Side-chain replacements in a nanobody against a DinB family protein

A tryptophan on a helix, with its broad, flat indole ring, is the most distinctive residue of the site discussed here. The target is a DinB family protein from Roseobacteraceae, and the binder is a 117-residue nanobody. All structures and outcomes below are model predictions, untested by experiment.

Target sequence: MNNPLIGPDWVRLMARYNAWQNRWLMPAILSLPPGEAERDRGAFFGSIRKTVSHLLWADEIWLSRFVGAARDGGGIAGSVDWAADIEDWAARRPGVDADIVAWAQDLTDCAGDLTWHSPMLGRQVSKPKGLLFTHFFNHQTHHRGQVHAMLTALGIETGASDVAFMPEDA

Starting nanobody: EVQLVESGGGLVQPGGSLTLSCAASGFISSDDIVAWYRQAPGKKRELVAFIMSQDITVYMDSVKGRFTISRDNAKNSVYLQMNSLRAEDTAVYYCAAFSLKRKSKSWGQGTLVTVSS

This is the structural model for those sequences.
């Protein structure tokens, strides 16, 4: 018997957490003065807009693989322009969050492998679903952390990030 | 650009209620985001609530369950129903509209809410 690394309830928790975090980030980012979302701040992808674009790209591409409808999203280099600007990102993010929540709600187990074509490796890759779901949500938190740091450096108020204190109705 | 005018502020006792209104002089699309912010003296401006497409709403934790944001697209207006008011809700309240399609933002001039015995 294969013991999966994580279970569906953990996935549902993390899906809610992602949506909860993005609901706070959106008004914070939208309130920025002109040009501030595009300014290079030394983050790995430079700016707030490029970082949230990359994150949106990764979520859409990974989710498409998880639901068996894999999309061609190009590569990491193009990911920073997946959303042309903050307004495009803000228009798309809530729908992706809702799709992630719906996917997590329907999930019955995290056992077995997922096979997908990796553009980075140029071949089919197969990995345990538990690992890939962990990667998916860890990647979200990693890049949201970069955005959070850039916002607080600007003196912008953001919401709490502690999953331990996430409201039950989030 | 859309011009926004807040109204409905005033003096109220703790536990009381107020309804803030934000009237827009131009078209607000159902795809636009409309938000209420507040700024207390000596504090940074902070989000209170916002409403976006499909009437998806978000509230700051400190106001959740007490405040309700809504919109009436026919009247080009957004409302903030504030119940169970507390002294810490004292602030100037600002309405903001973010047009994702036109890539623009508009702010109102603010309306003062004072919660005091």
């Amino acid at each position: 018997m294969n013991n999966p690394l994580i279970g569906p309830d953990w996935v549902r928790l993390m899906a809610r957490y992602n949506a909860w975090q993005n609901r706070w980030l959106m008004p914070a980012i939208l309130s920025l003065p002109p040009g501030e979302a595009e300014r290079d701040r030394g983050a790995f992808f430079g700016s707030i807009r490029k970082t949230v674009s990359h994150l949106l790209w990764a979520d859409e591409i990974w989710l498409s693989r998880f639901v068996g409808a894999a999309r061609d999203g190009g590569g990491i280099a193009g990911s920073v322009d997946w959303a042309a600007d903050i307004e495009d990102w803000a228009a798309r993010r809530p729908g992706v969050d809702a799709d992630i929540v719906a996917w997590a709600q329907d999930l019955t187990d995290c056992a077995g492998d997922l096979t997908w074509h990796s553009p980075m490796l140029g071949r089919q890759v197969s990995k345990p679903k538990g690992l890939l779901f962990t990667h998916f949500f860890n990647h979200q938190t990693h890049h949201r952390g970069q955005v959070h740091a850039m916002l607080t450096a600007l003196g912008i108020e953001t919401g709490a990030s502690d999953v331990a204190f996430m409201p039950e109705d989030a | 650009e859309v011009q926004l005018v807040e109204s409905g502020g005033g003096l109220v006792q703790p536990g009381g209620s107020l309804t803030l209104s934000c009237a827009a002089s131009g078209f607000i699309s159902s795809d636009d985001i409309v938000a209420w912010y507040r700024q207390a003296p000596g504090k940074k401006r902070e989000l209170v609530a916002f409403i976006m497409s499909q009437d998806i709403t978000v509230y700051m934790d400190s106001v959740k369950g007490r405040f309700t944001i809504s919109r009436d697209n026919a009247k080009n207006s957004v409302y903030l129903q504030m119940n169970s008011l507390r002294a810490e809700d004292t602030a100037v309240y600002y309405c903001a509209a973010f047009s994702l399609k036109r890539k623009s933002k508009s702010w109102g001039q603010g309306t003062l809410v004072t919660v005091s015995s």

Numbering is sequential along each chain and follows no antibody scheme. Each mutant is built on, and compared with, the best design so far, called the reference. Initially that is the starting nanobody, which cannot be placed reliably on the target.

1. L100F, in CDR3, is predicted to destabilize the complex. A branched aliphatic side chain becomes a larger aromatic one, but neither version docks convincingly, so contacts cannot explain the drop. Leu100 stays.

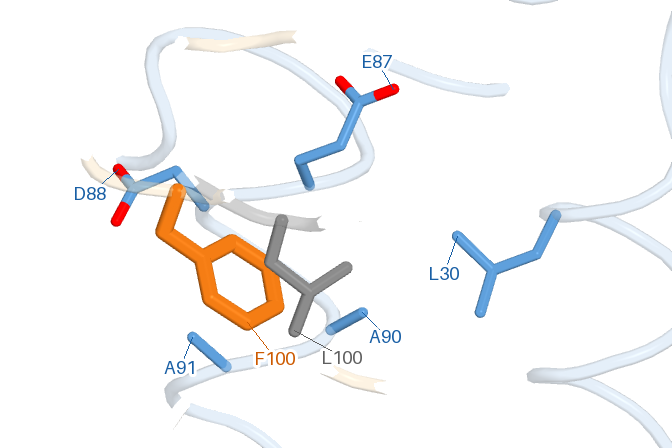
L100F, with the old side chain in gray, the new one in orange, and target Leu30, Glu87, Asp88, Ala90 and Ala91 in blue. These views use one predicted model apiece and draw its polar contacts as dashes; some don't hold up in repeat predictions, and the text doesn't count them.

2. Following F98I, also in CDR3, predicted binding is reduced. Isoleucine keeps the position hydrophobic but gives up the flat ring. The binding mode remains uncertain, leaving the cause open, and Phe98 is kept.

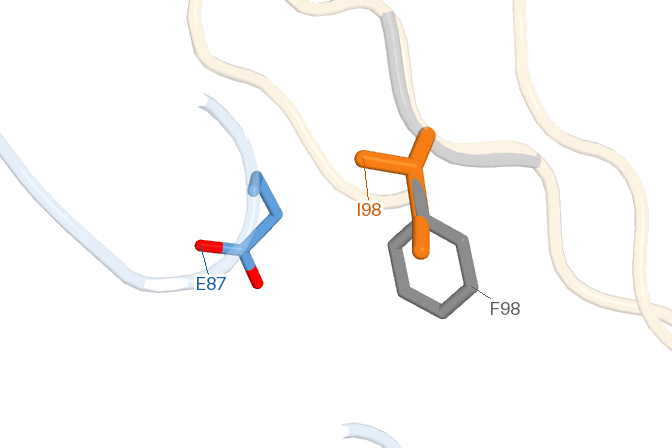
F98I near target Glu87, with the old binder superimposed on the new pose.

3. With L100W installed, the nanobody is expected to be an inferior binder. Again there is no trustworthy geometry to interpret, although two aromatic replacements falling behind leucine suggest that extra bulk is unhelpful here. The starting design remains the reference.

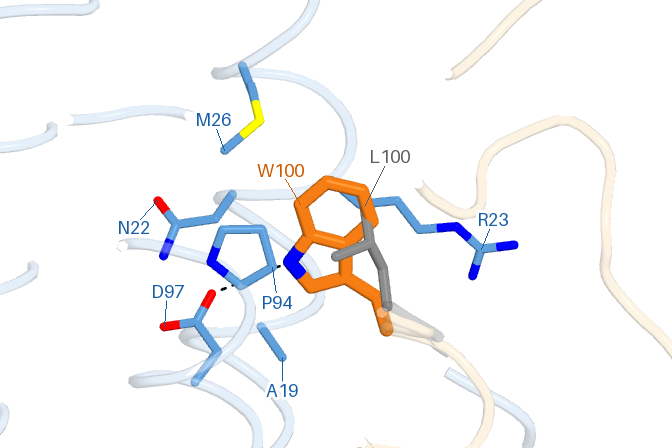
L100W with target Asn22, Arg23, Met26 and Pro94, the old binder overlaid on the new pose.

4. V58P, in CDR2, greatly stabilizes the modelled complex. The nanobody now adopts a well-defined position, with its Pro58 against target Trp24. Proline rings often sit well on aromatic faces, and proline also restricts the backbone, so either property could contribute. This mutant becomes the reference.

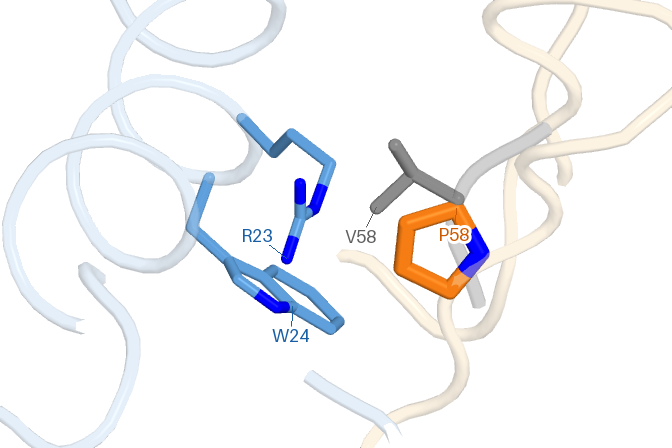
V58P beside target Arg23 and Trp24.

5. Following S99L, in CDR3, computed binding is enhanced. Serine and leucine both merely graze target Glu87, so direct contact does not explain the gain. Elsewhere, binder Met52 trades its contact with target Met26 for one with Pro94, which may reflect a small shift in how the nanobody sits. Leu99 is carried forward.

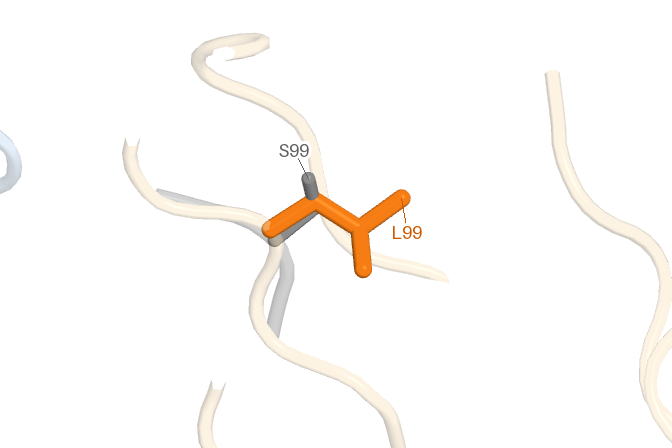
S99L, with no target residue near enough to be drawn.

6. With F98M installed, the design is predicted to be a far inferior binder. In the reference, Phe98 rests against the target's helical Leu30 and Ser31, whereas the mutant has no dependable placement. A rigid ring probably supplies a packing surface that flexible methionine cannot, which would also fit the earlier isoleucine result. Phe98 stays.

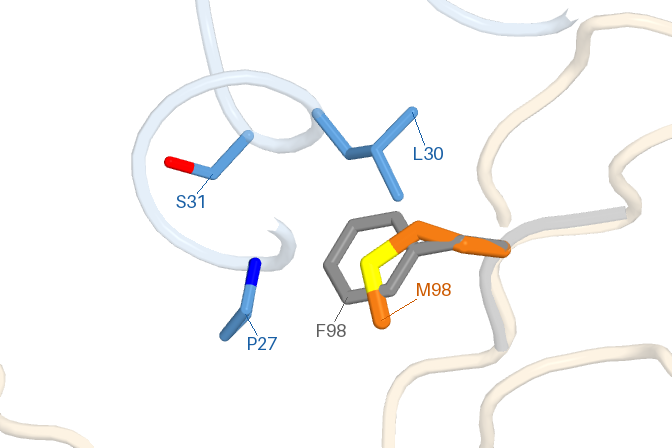
F98M overlaid on the reference pose, with target Pro27, Leu30 and Ser31.

7. K103F, in CDR3, strongly destabilizes the predicted complex. Binder Lys103 lies along target Asp85 and Glu87 and forms a salt bridge with Asp85. With phenylalanine, the docking becomes uncertain. The likely cost is losing the positive charge and presenting a nonpolar ring to an acidic patch, and the reference keeps its lysine.

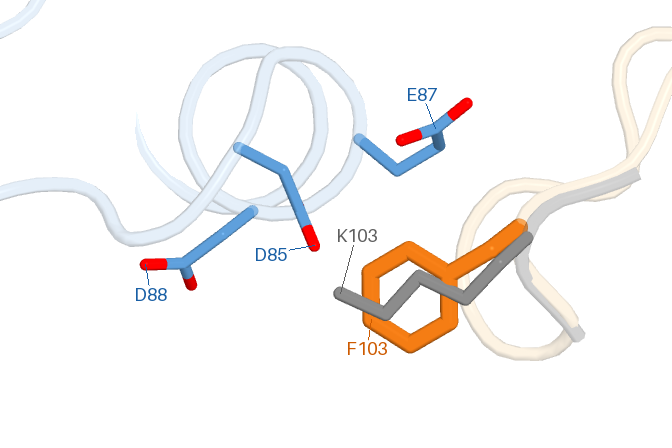
K103F superimposed on the reference pose, beside target Asp85, Glu87 and Asp88.

8. Following S53V/L99F, modelled binding is enhanced. In CDR2, Ser53 only brushes target Pro94, while Val53 packs against it, a sensible pairing of two small nonpolar groups. Binder Phe99, like the leucine before it, hardly reaches target Glu87. The valine contact is the visible difference, but the replacements arrive together and neither can be credited alone. Both enter the reference.

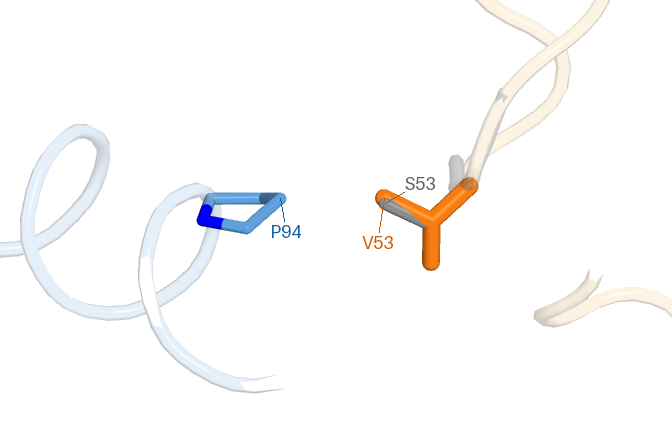
S53V next to target Pro94.

9. With P58I/S104A installed, expect a much inferior binder. Ile58 meets target Arg23 where proline meets Trp24, and Ala104 in CDR3 loses serine's marginal contact with target Glu87. Binder Phe50 also leaves Trp24, and binder Lys105 loses its hydrogen bond to the backbone of target Ser31. New packing, from binder Tyr37 and Trp107 onto Ser31 and from binder Met52 onto target Met26, apparently fails to compensate. Weaker coverage of the tryptophan is a plausible cause, though the two replacements are not separated. Neither is kept.

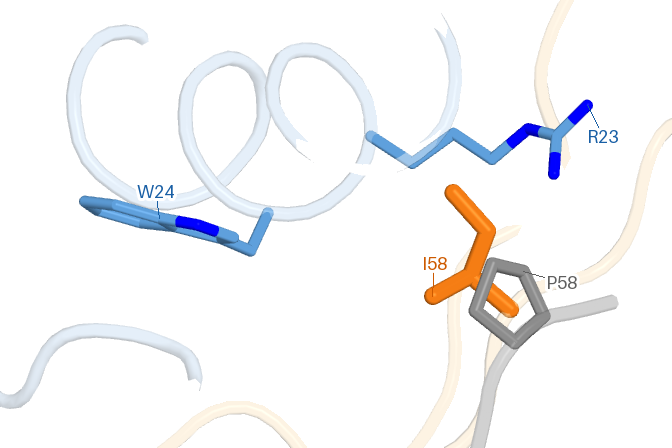
P58I with target Arg23 and Trp24.

10. L100Y is computed to destabilize the complex severely. The reference shows Leu100 nestled against target Leu30, Ala90 and Ala91, but the tyrosine mutant cannot be positioned with confidence. This nonpolar patch seems poorly suited to a large ring, consistent with the phenylalanine and tryptophan results. Leucine is retained.

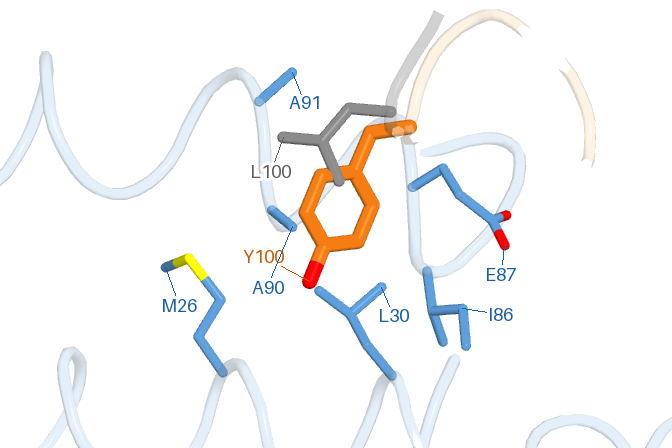
L100Y overlaid on the reference pose, among target Met26, Leu30, Ile86, Ala90 and Ala91.

11. Following L100I, predicted binding is essentially unaltered. Isoleucine contacts the same target residues as leucine: Leu30, Ala90 and Ala91. The patch appears to tolerate different branching when size and hydrophobicity are preserved. With no clear gain, the reference keeps Leu100.

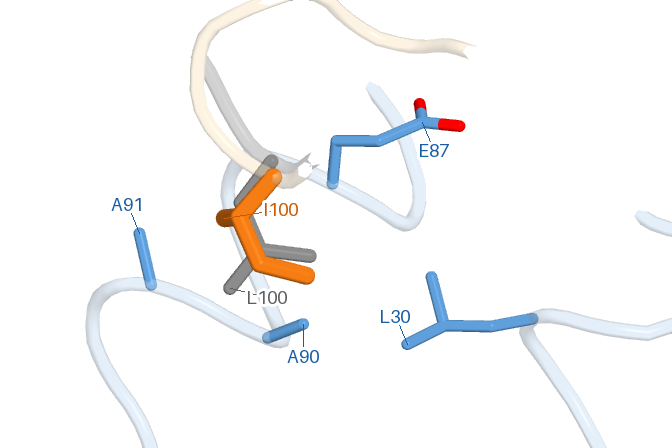
L100I with target Leu30, Glu87, Ala90 and Ala91.

12. With F50I/I56R installed in CDR2, the nanobody is predicted to be a far poorer binder. Phe50 spans target Arg23, Trp24 and Pro27, whereas Ile50 reaches only Pro27. Binder Ile56 just skims Arg23, and arginine there brings two positive charges together. Binder Leu47 and Pro58 both come off Trp24, binder Met52 moves from target Pro94 to Met26, and binder Glu46 approaches the similarly charged target Glu157. Lost packing and repulsion may both contribute, and the pair is dropped.

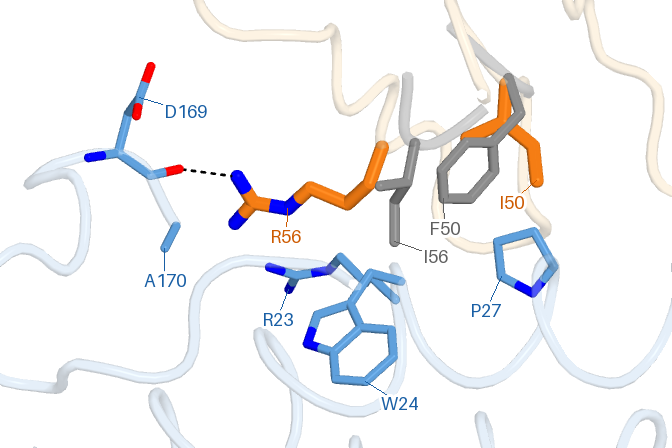
F50I/I56R with target Arg23, Trp24, Pro27 and Asp169.

13. L100R sharply destabilizes the modelled complex. Leucine's fit against target Leu30, Ala90 and Ala91 gives way to an unresolved binding mode. Arginine is long and charged, and these nonpolar side chains presumably offer little in return for stripping away its water. The reference is unchanged.

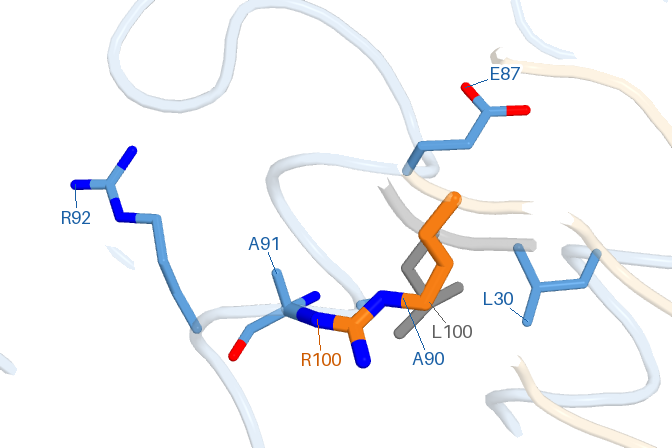
L100R near target Leu30, Glu87, Ala90, Ala91 and Arg92.

14. Following F50L, computed binding is greatly reduced. Leu50 keeps the contact with target Pro27 but loses Arg23 and Trp24, and binder Leu47 and Pro58 again separate from Trp24. Here a single replacement is enough to cause those losses, suggesting that the phenyl ring supports the whole cluster around the tryptophan. Phe50 stays.

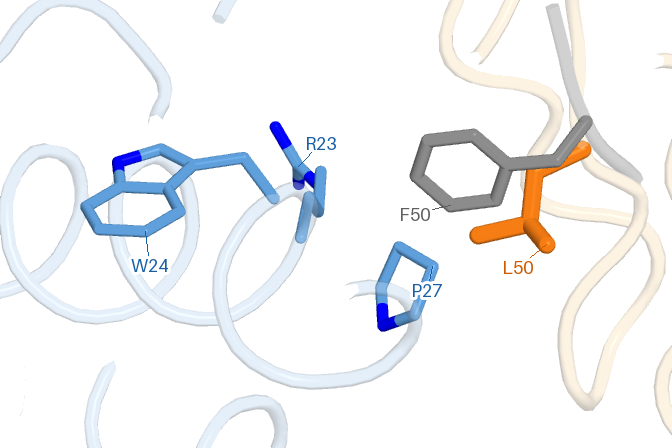
F50L facing target Arg23, Trp24 and Pro27.

15. With F50Y/Y59L installed in CDR2, the design is expected to be a much weaker binder. Tyr50 hydrogen-bonds to the backbone of target Arg23 and lies against Arg23, Met26 and Pro27, but lacks phenylalanine's contact with Trp24. Binder Leu59 loses tyrosine's light touch on Trp24, and binder Leu47 leaves that ring too. Binder Met52 and Val53 release target Arg23 and Pro94, respectively, while binder Tyr37 and Trp107 gain target Ser31 and binder Glu46 meets target Glu157. The new contacts seem a poor trade for the lost packing, although neither replacement can be blamed alone. Neither is adopted.

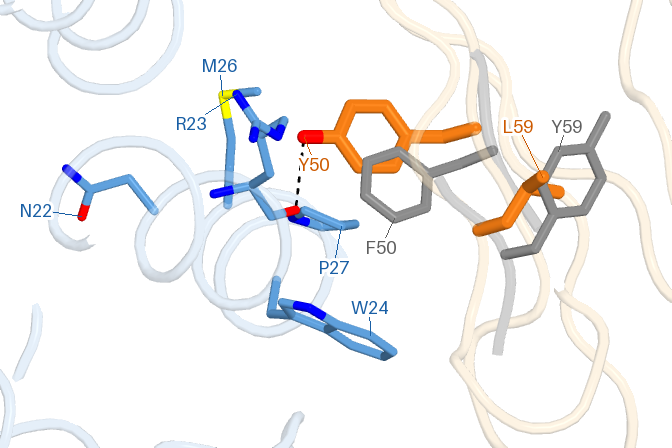
F50Y/Y59L with target Asn22, Arg23, Trp24, Met26 and Pro27.

The best design overall is mutant 8, which carries S53V/V58P/S99F relative to the start. It is predicted to bind far better than the starting nanobody, with a confidently modelled interface.

Final sequence: EVQLVESGGGLVQPGGSLTLSCAASGFISSDDIVAWYRQAPGKKRELVAFIMVQDITPYMDSVKGRFTISRDNAKNSVYLQMNSLRAEDTAVYYCAAFFLKRKSKSWGQGTLVTVSS

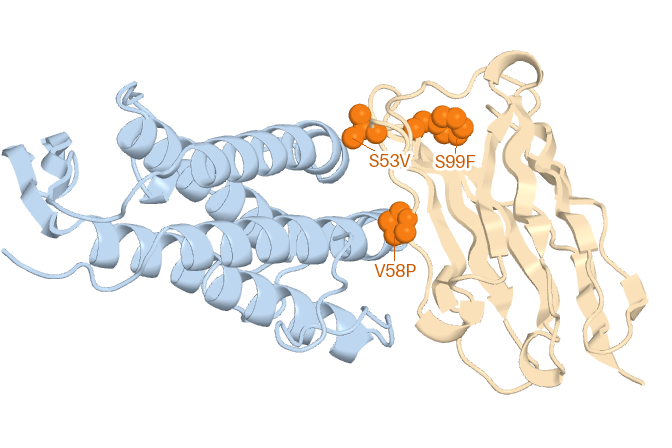
The final complex, with the target in pale blue, the binder in pale orange and the S53V/V58P/S99F side chains as orange spheres.

For this target, the predictions favor nonpolar packing around its Trp24 and Pro27, supplied by binder Phe50, Pro58 and framework Leu47. In CDR3, they favor phenylalanine at 98 against target Leu30 and Ser31, and leucine or isoleucine at 100 against target Leu30, Ala90 and Ala91. Binder Met52 and Val53 cover target Pro94, and a hydrophobic residue at 99 appears helpful despite little direct contact.

The favored design's polar contacts come from lysines. Binder Lys103 pairs with target Asp85, binder Lys64 pairs with target Asp169, and binder Lys105 hydrogen-bonds to the target backbone from Leu30 to Leu32, though only Lys103 is probed by a replacement. The predictions argue against aliphatic side chains at 50 or 98, aromatics or arginine at 100, and a nonpolar ring at 103. More tentatively, they disfavor positive charge beside target Arg23 and new contacts that come at the expense of packing on target Trp24.